# Varying a minibinder against an FGGY carbohydrate kinase domain protein

The starting design is a 75-residue minibinder that lays a four-stranded sheet and a helix against its target, a carbohydrate kinase FGGY C-terminal domain-containing protein from Hyphomicrobiales.

Target sequence: MTPTWDDPMFHPFLYGSGQGAEFRAGFYGLAGWHREGHMLRALFEGVMFEHRRHINVLKDAGVSFDKAVLSGGGSRSEHWPQIFADGLGVPITVPEARETGALGAAIGAGVAAGLFADYEAGVDAMTRSSATYRPNPAMQDHYNRRYRAYCGLADTLRSFWAEQAAEPSRTPPSKPPQ

Starting binder: MIELFSGVYLAIPFKKNGKHYAAVFETNEDGSISTYIYELKKNKKGEKDAELIFAEIGSTDEEELIEFLIELKKQ

Here is the predicted structure of the unmutated complex.
């Protein structure tokens, strides 16, 4: 499925955001022709856009990078890694070996960057069967505009979320799940 | 929460001041992102290793992360 501007947008702020505890999740721009596939893509894109927002902090600090490693969850889906490649604008490697935790992901990134040259068993397991998803140049402008819209929608909704949080009849959860 | 979100890791290798790092962004069950910075190295046996040097679980404070990354220059 090729993404279009008419696709729904998803914010993944199920328990707020670092931008504000009152932020909430939602699908926006639903239309009668949208199906489960559009909703699933919106979920993946929303998660990707949150990763993009965090990655921009690295760029703001003057960090350069030209690749990333995606692991865990649905990383073996044919669509999720490609969405990350297109939306982040860098090649995404999905290791065959299942990474466990943040440490395993960090080591996998080191392997992908060639920082652990000349070690055989560990490198072979991670890199020999990995798949790499390259950004489609035709999607670059689309996801740059979608990301700006993703961020702008959150800004637009700030006053709505604040009003919902301040509603006098509201009983805030005593403990959010997590 | 939902398994589709939780346990997704995006790891980004980068270099600063001649040292090698990985930034790891984990999608949590609640949709939030935890941020980790590791220094990549080999242990005394020559095996791959990484030392955790920054962590913020759940809700990343961007200014704290930026300050941390700037301070890496001073080492």
């Amino acid at each position: 499925m090729t993404p279009t501007w008419d696709d729904p947008m998803f914010h993944p702020f199920l328990y707020g955001s670092g931008q504000g505890a009152e932020f909430r999740a939602g699908f926006y721009g639903l239309a009668g022709w949208h199906r489960e596939g559009h909703m699933l893509r919106a979920l993946f894109e929303g998660v990707m856009f949150e990763h993009r927002r965090h990655i921009n902090v690295l760029k703001d600090a003057g960090v350069s990078f030209d690749k990333a490693v995606l692991s865990g969850g649905g990383s073996r889906s044919e669509h999720w890694p490609q969405i990350f490649a297109d939306g982040l604008g860098v090649p995404i490697t999905v290791p065959e070996a299942r990474e466990t935790g943040a440490l395993g992901a960090a080591i996998g990134a080191g392997v992908a960057a060639g920082l652990f040259a000349d070690y055989e068993a560990g490198v072979d397991a991670m890199t020999r069967s990995s798949a790499t998803y390259r950004p489609n140049p035709a999607m670059q402008d689309h996801y740059n505009r979608r990301y700006r819209a993703y961020c702008g929608l959150a800004d637009t909704l700030r006053s709505f979320w604040a009003e919902q949080a301040a509603e006098p009849s509201r009983t805030p959860p005593s403990k959010p799940p997590q | 929460m939902i398994e589709l979100f939780s346990g997704v890791y995006l790891a980004i290798p980068f270099k600063k001041n001649g040292k090698h790092y990985a930034a790891v962004f984990e999608t949590n069950e609640d949709g939030s992102i935890s941020t980790y910075i590791y220094e990549l190295k080999k242990n005394k046996k020559g095996e791959k290793d990484a030392e955790l040097i920054f962590a913020e679980i759940g809700s990343t404070d961007e200014e704290e992360l930026i300050e941390f990354l700037i301070e890496l220059k001073k080492q």

The binder's first strand forms backbone hydrogen bonds with target Val69, Ser71 and Gly73. Side chains from the sheet meet two target helices, one carrying His51, Ile55 and Leu58, the other Ala102, Ala105 and Ala106. The binder's helix rests beside target Val57 and Ala61.

Every structure and outcome here reflects a computed view of the interface, not a measurement. Each step modifies the running best, which is initially the starting design.

## 1. I66Y

Ile66, on the binder's helix, touches target Val57. Predicted binding, given I66Y, rises, and this variant becomes the running best. Tyr66 lies against target Asp60 and Ala61, while binder Ile70 also reaches that alanine. The larger ring probably covers more of the target helix.

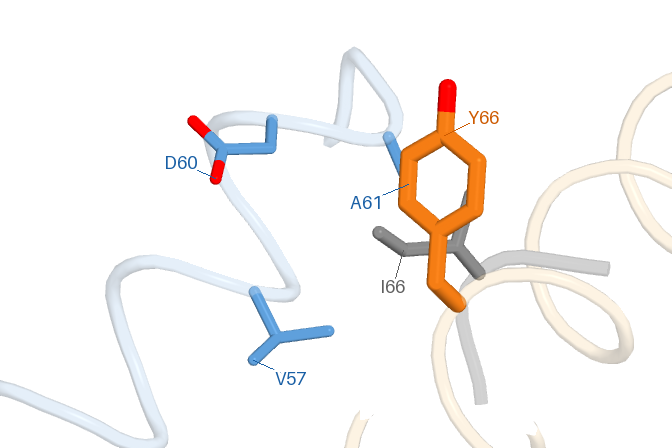
I66Y beside target Val57, Asp60 and Ala61, with the old side chain gray, the new one orange and target residues blue. These views use one predicted model apiece and draw its polar contacts as dashes; the text counts only contacts that most of the models share.

## 2. V24E

Val24, on the binder's second strand, sits against target Ala102, Ala105 and Ala106. Owing to V24E, the modelled complex weakens, so valine stays. Glutamate keeps only the Ala102 contact, and its charge is probably unwelcome among methyl groups that cannot replace the water it sheds.

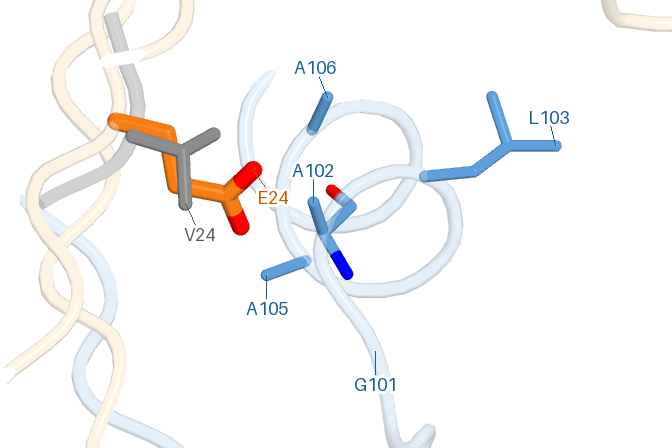
V24E facing target Ala102, Ala105 and Ala106.

## 3. K48I+A50P

On the binder's fourth strand, Lys48 contacts target Ile107, Val111 and Phe116, while Ala50 grazes target Leu103 and Ile107. For K48I+A50P, the prediction is that binding holds, and neither change is kept. Pro50 settles against both its neighbors, but Ile48 loses target Val111, so gain and loss may cancel.

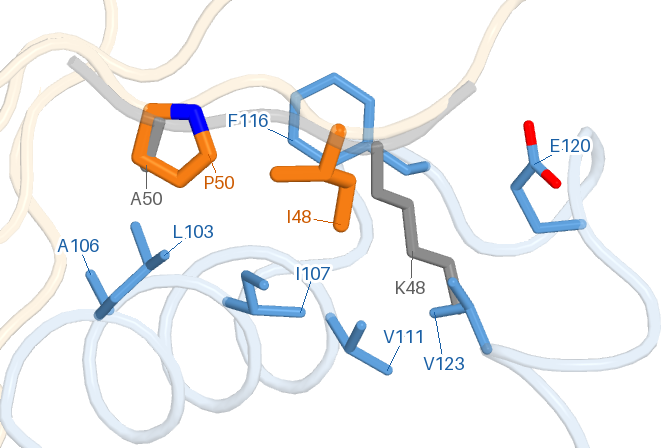
K48I+A50P near target Leu103, Ile107, Val111 and Phe116.

## 4. I12W+P13T

In the binder's first strand, Ile12 meets target Ile55, Leu58 and Phe65, and Pro13 meets target Lys67, Ala109 and Ala113. Computed binding with I12W+P13T stays level, leaving the running best unchanged. Trp12 adds a hydrogen bond to the target's Ser64 backbone, and Thr13 trades target Lys67 for Leu115. Binder Leu10 loses target Ile55 and Leu88, perhaps offsetting the additions.

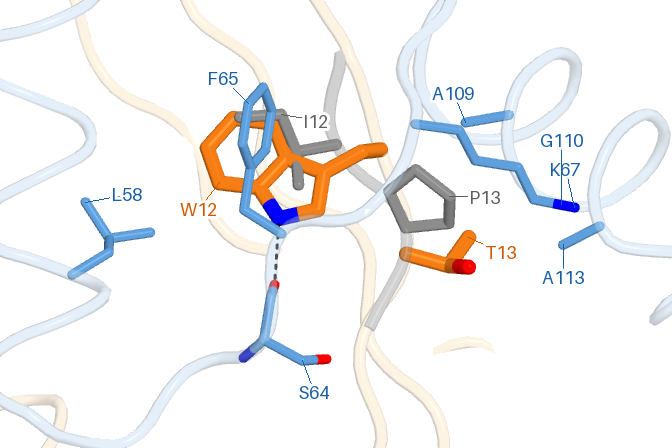
I12W+P13T among target Leu58, Ser64, Phe65, Lys67 and Ala113.

## 5. F14T+D30L

Binder Phe14, on the first strand, touches target Val63, and loop residue Asp30 touches target Tyr15. With F14T+D30L, the complex is predicted to stay as it was, and the pair is set aside. Both contacts survive, joined by hydrogen bonds to the backbone of target Ser64 and Tyr15. Such bonds may gain little when they merely replace bonds to water.

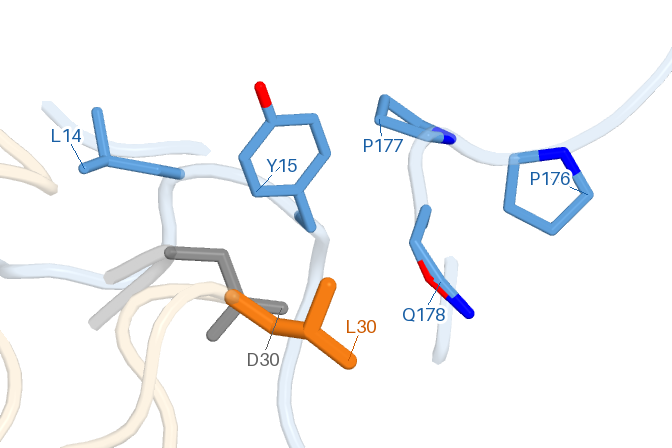
D30L beside target Leu14 and Tyr15.

## 6. F5V+K48I

Binder loop residue Phe5 contacts target Phe10, Pro12, Leu14 and Val47, while Lys48 still meets target Ile107, Val111 and Phe116. The predicted consequence of F5V+K48I is that binding improves, and both changes carry forward.

Val5 nestles among target Leu43, Phe44, Val47 and Trp80, and Ile48 retains target Ile107 and Phe116. A compact side chain may fit the patch around Trp80 better. The level result with K48I in step 3 also points toward F5V, but neither change is tested alone.

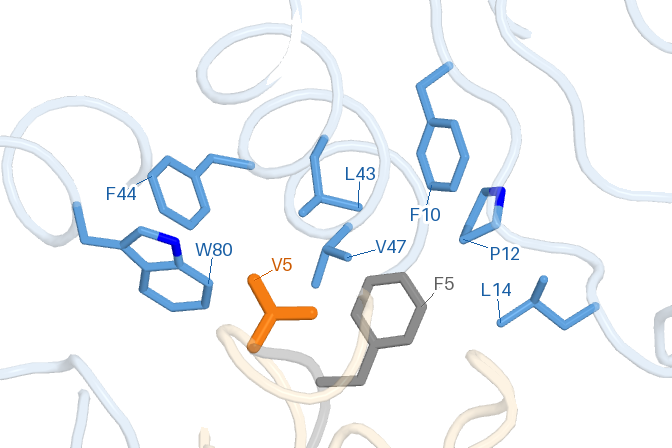
F5V among target Phe10, Leu43, Phe44, Val47 and Trp80.

## 7. V8T+E62L

Val8, on the binder's first strand, touches target Leu70, Gly73 and Trp80. Binder loop residue Glu62 forms a salt bridge with target Arg53 and touches Val57. Given V8T+E62L, predicted binding rises, and the pair joins the running best.

Thr8 keeps target Leu70 and Trp80 and hydrogen-bonds to the Gly74 backbone. Leu62 gives up the salt bridge and lies against target His54 and Val57. The added hydroxyl, the nonpolar packing or both could be responsible.

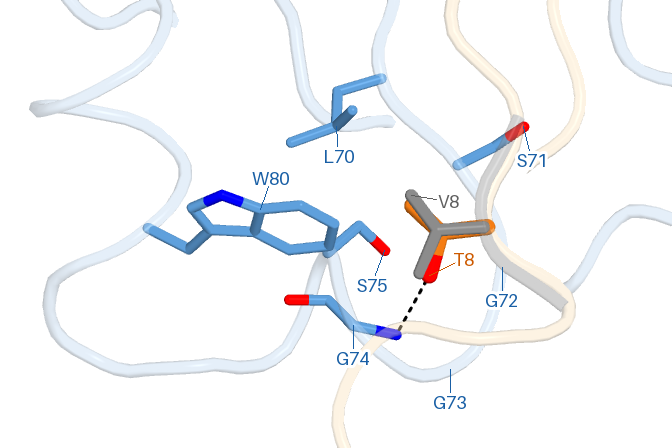
V8T beside target Leu70, Gly73, Gly74 and Trp80.

## 8. I33E+K73D

Ile33, on the binder's third strand, rests on target Glu50, His51 and His54, while helix residue Lys73 skims target Ala61 and Gly62. Owing to I33E+K73D, the computed complex weakens, and the pair is dropped. Glu33 hydrogen-bonds to both histidines, and Asp73 has no lasting contact. Placing a carboxylate near target Glu50 may cost more than those bonds repay, though either change could contribute.

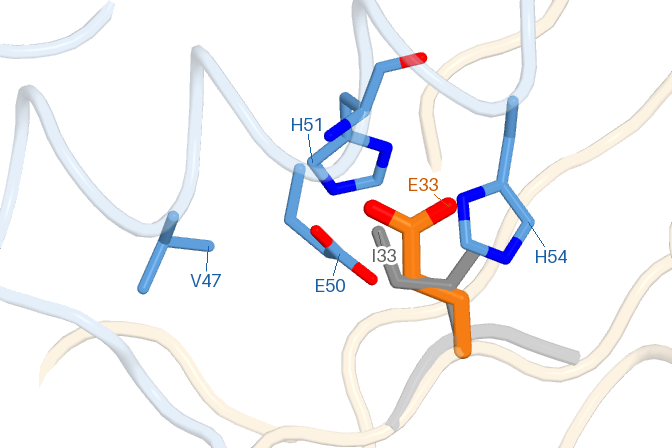
I33E against target Glu50, His51 and His54.

## 9. L10D+L65S

Leu10 reaches from the binder's first strand into a pocket of target His51, Ile55, Ala68, Leu70, Phe84 and Leu88. Leu65, on the binder's helix, touches target Val57. For L10D+L65S, the prediction is that binding worsens greatly, so both leucines stay.

Asp10 retains only target Phe84. Ser65 still touches target Val57, though binder Leu62 no longer does. Putting a charge in a largely hydrophobic pocket is the likeliest cause, but the serine's share is unknown.

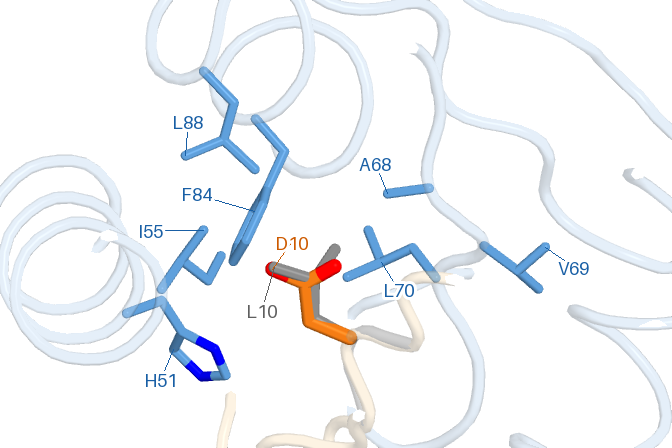
D in place of L at binder position 10 (L10D), among target His51, Ile55, Leu70, Phe84 and Leu88.

## 10. H20Y

His20, on the binder's second strand, contacts target Leu115. Modelled binding, given H20Y, stays level, and histidine remains. Tyr20 additionally reaches target Phe116, while binder Val24 loses target Ala105. The packing seems to be redistributed with little net benefit.

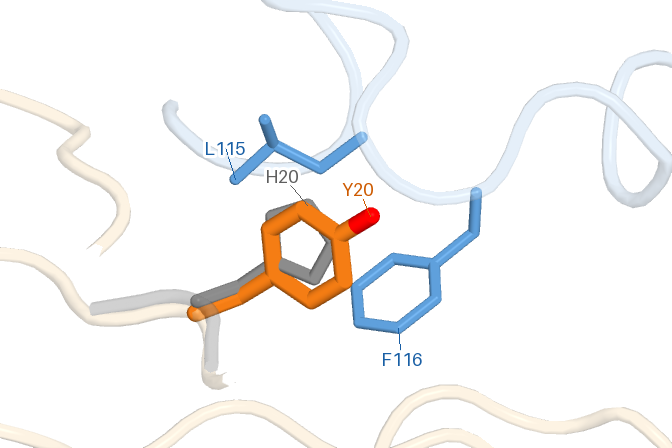
H20Y beside target Leu115 and Phe116.

## 11. I70V

Ile70, on the binder's helix, leans on target Ala61. After I70V, the complex is expected to hold as before, and the running best stands. The shorter valine only brushes the alanine, suggesting that this contact contributes little.

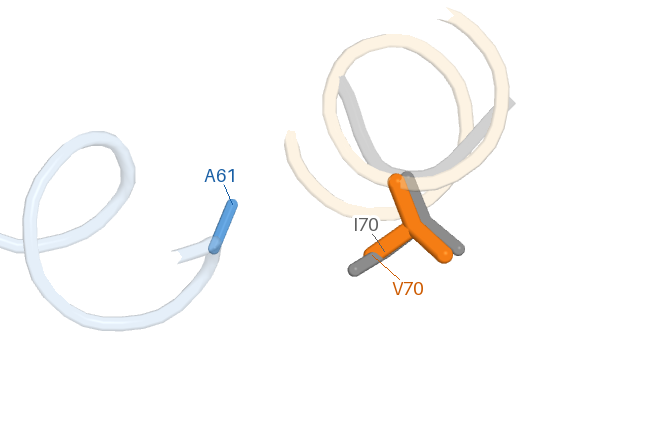
I70V next to target Ala61.

## 12. F25Y

Phe25, on the binder's second strand, covers target His54, Ile55 and Leu58. The computed consequence of F25Y is that binding holds, and the change is not adopted. Tyr25 exchanges target Leu58 for His51, and binder Leu10 loses some pocket contacts. The ring probably does similar work with or without a hydroxyl.

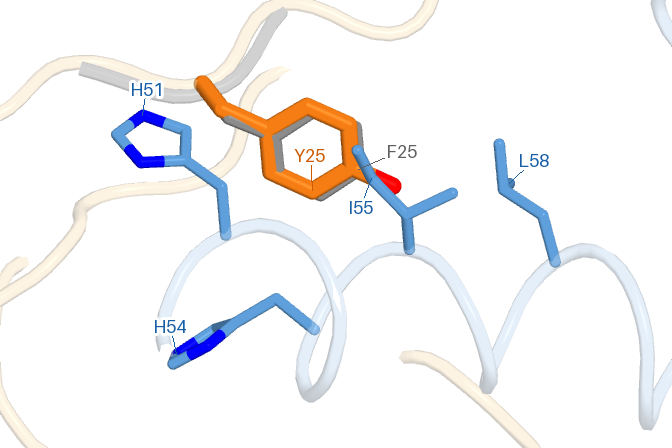
F25Y against target His51, His54, Ile55 and Leu58.

## 13. F25W+K42L

Binder Phe25 again starts against target His54, Ile55 and Leu58, while third-strand Lys42 forms a salt bridge with target Asp118. Predicted binding with F25W+K42L stays level, so neither is kept. Trp25 preserves the ring's contacts, and Leu42 turns to target Leu115 and Phe116. There appears to be room for a larger aromatic at position 25.

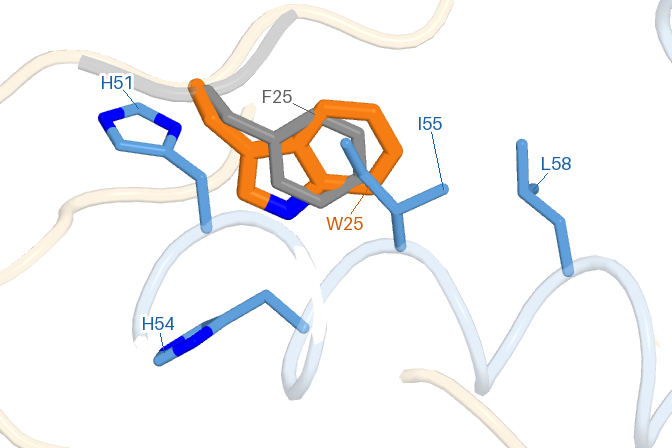
F25W against target His54, Ile55 and Leu58.

## 14. K42P

Binder Lys42, the partner of target Asp118, now changes alone. With K42P, the modelled complex holds as before, and lysine stays. Proline loses the salt bridge and touches target Phe116. Together with step 13, this suggests that the charge pair is dispensable.

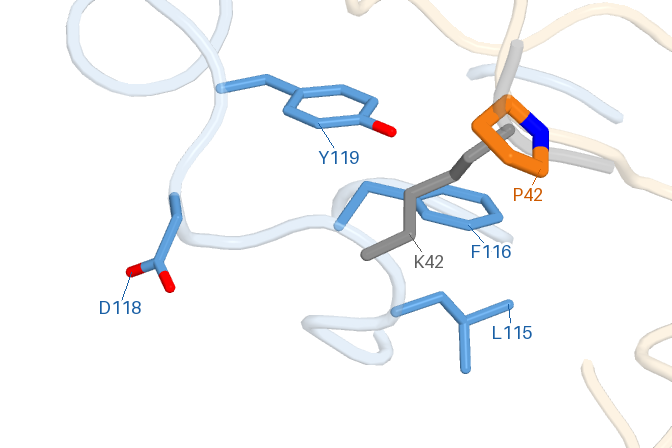
K42P near target Phe116, Asp118 and Tyr119.

## 15. Y38Q

Tyr38, on the binder's third strand, contacts target Ala102, Leu103 and Ala106 and hydrogen-bonds to the Leu103 backbone. For Y38Q, the prediction is that binding holds, and the running best is unchanged. Gln38 keeps only target Ala106. Binder Ser59 and Thr60 gain contacts elsewhere, but the contacts do not clearly explain why the loss is tolerated.

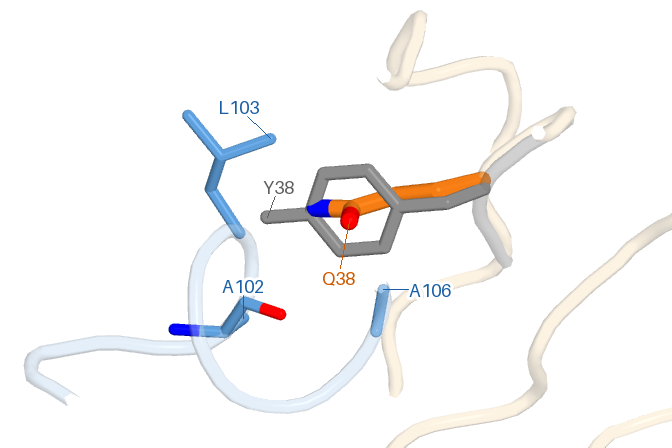
Y38Q beside target Ala102, Leu103 and Ala106.

## 16. Y9Q+S59L

Tyr9, on the binder's first strand, pairs its backbone with target Ser71 and touches Gly101, Ala102 and Ala105. Binder loop residue Ser59 touches target Ser17. Given Y9Q+S59L, computed binding stays level, and the pair is left behind.

Gln9 loses target Ala102 but adds a hydrogen bond to Ser71, while Leu59 also reaches target Gly16. The backbone pairing survives and may matter more than the ring.

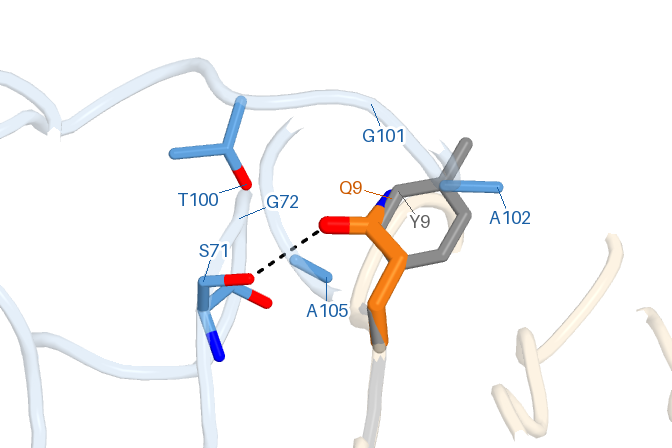
Y9Q near target Ser71, Gly101, Ala102 and Ala105.

## 17. K42D+L69Y

Binder Lys42 pairs with target Asp118, and helix residue Leu69 sits against target Val57, Leu58 and Ala61. Owing to K42D+L69Y, the predicted complex weakens, and both changes are discarded.

Asp42 hydrogen-bonds to target Tyr119 but lies near the like-charged Asp118. Tyr69 keeps target Ala61 and trades Val57 and Leu58 for Val63, while binder Leu10 and Ile12 lose hydrophobic contacts. Charge repulsion, a disruptive ring or both may be to blame.

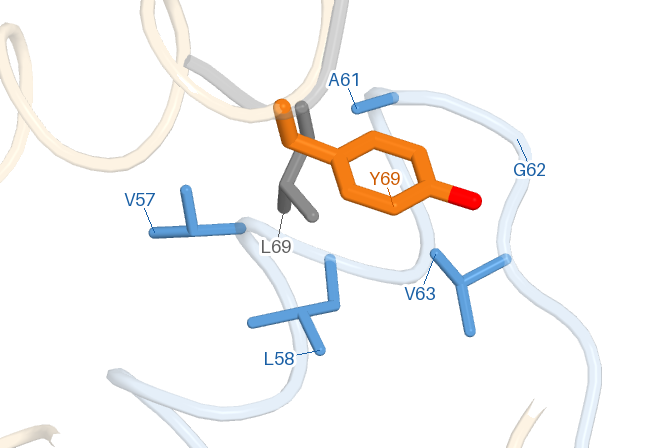
L69Y among target Val57, Leu58, Ala61 and Val63.

## 18. Y66H

Tyr66, on the binder's helix, now spans target Val57, Asp60 and Ala61. The expected consequence of Y66H is that binding holds, and tyrosine is retained. Histidine touches the same residues, suggesting that either flat ring can cover this surface.

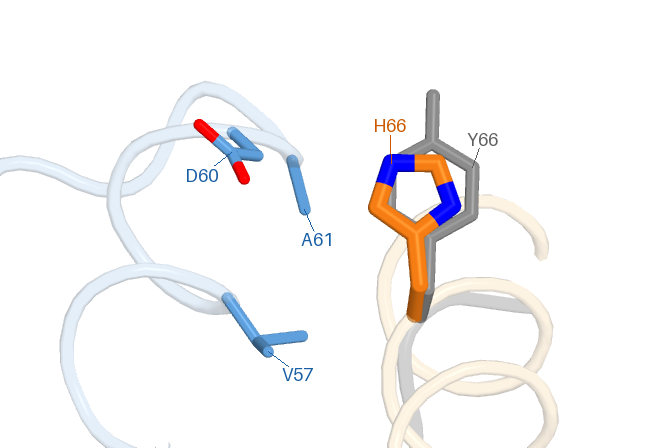
Y66H beside target Val57, Asp60 and Ala61.

## What this target wants from a binder

The best design overall is the one from step 7. It carries F5V+V8T+K48I+E62L+I66Y and is predicted to bind far better than the start, with a confidently modelled interface.

Final binder: MIELVSGTYLAIPFKKNGKHYAAVFETNEDGSISTYIYELKKNKKGEIDAELIFAEIGSTDLEELYEFLIELKKQ

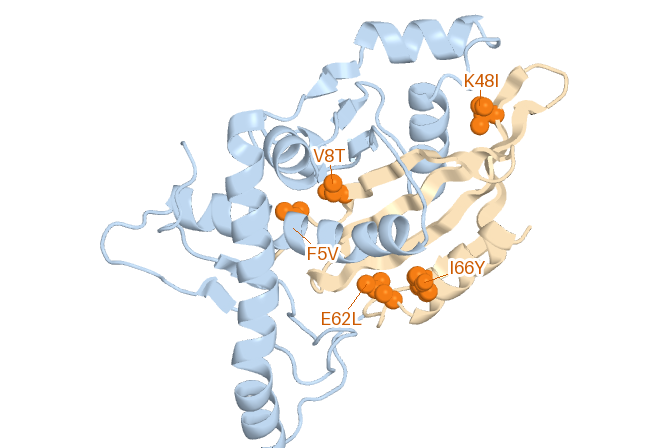
The final complex, with the target pale blue, the binder pale orange and the side chains that differ from the start as orange spheres.

The predictions favor a binder whose first strand pairs with the backbone of target Val69, Ser71 and Gly73, flanked by hydrophobic packing. On the binder, that means leucine at position 10 for the pocket, valine at 24 for the alanine patch, isoleucine at 33 and leucine at 69, although only position 24 is tested alone. Phenylalanine, tyrosine and tryptophan all appear acceptable at 25, and a tyrosine or histidine ring suits 66.

Binder Val5 with Ile48, and Thr8 with Leu62, are favored as pairs, supplying nonpolar contacts and a hydroxyl for the target's Gly74 backbone. Binder positions 20, 38 and 70 tolerate the changes tried, and 42 can do without its salt bridge.

The main thing to avoid is an acidic side chain against hydrophobic surface or near target Glu50 or Asp118: every variant with weaker predicted binding introduces one. Extra hydrogen bonds do not reliably improve the predictions, which favor keeping the nonpolar packing intact.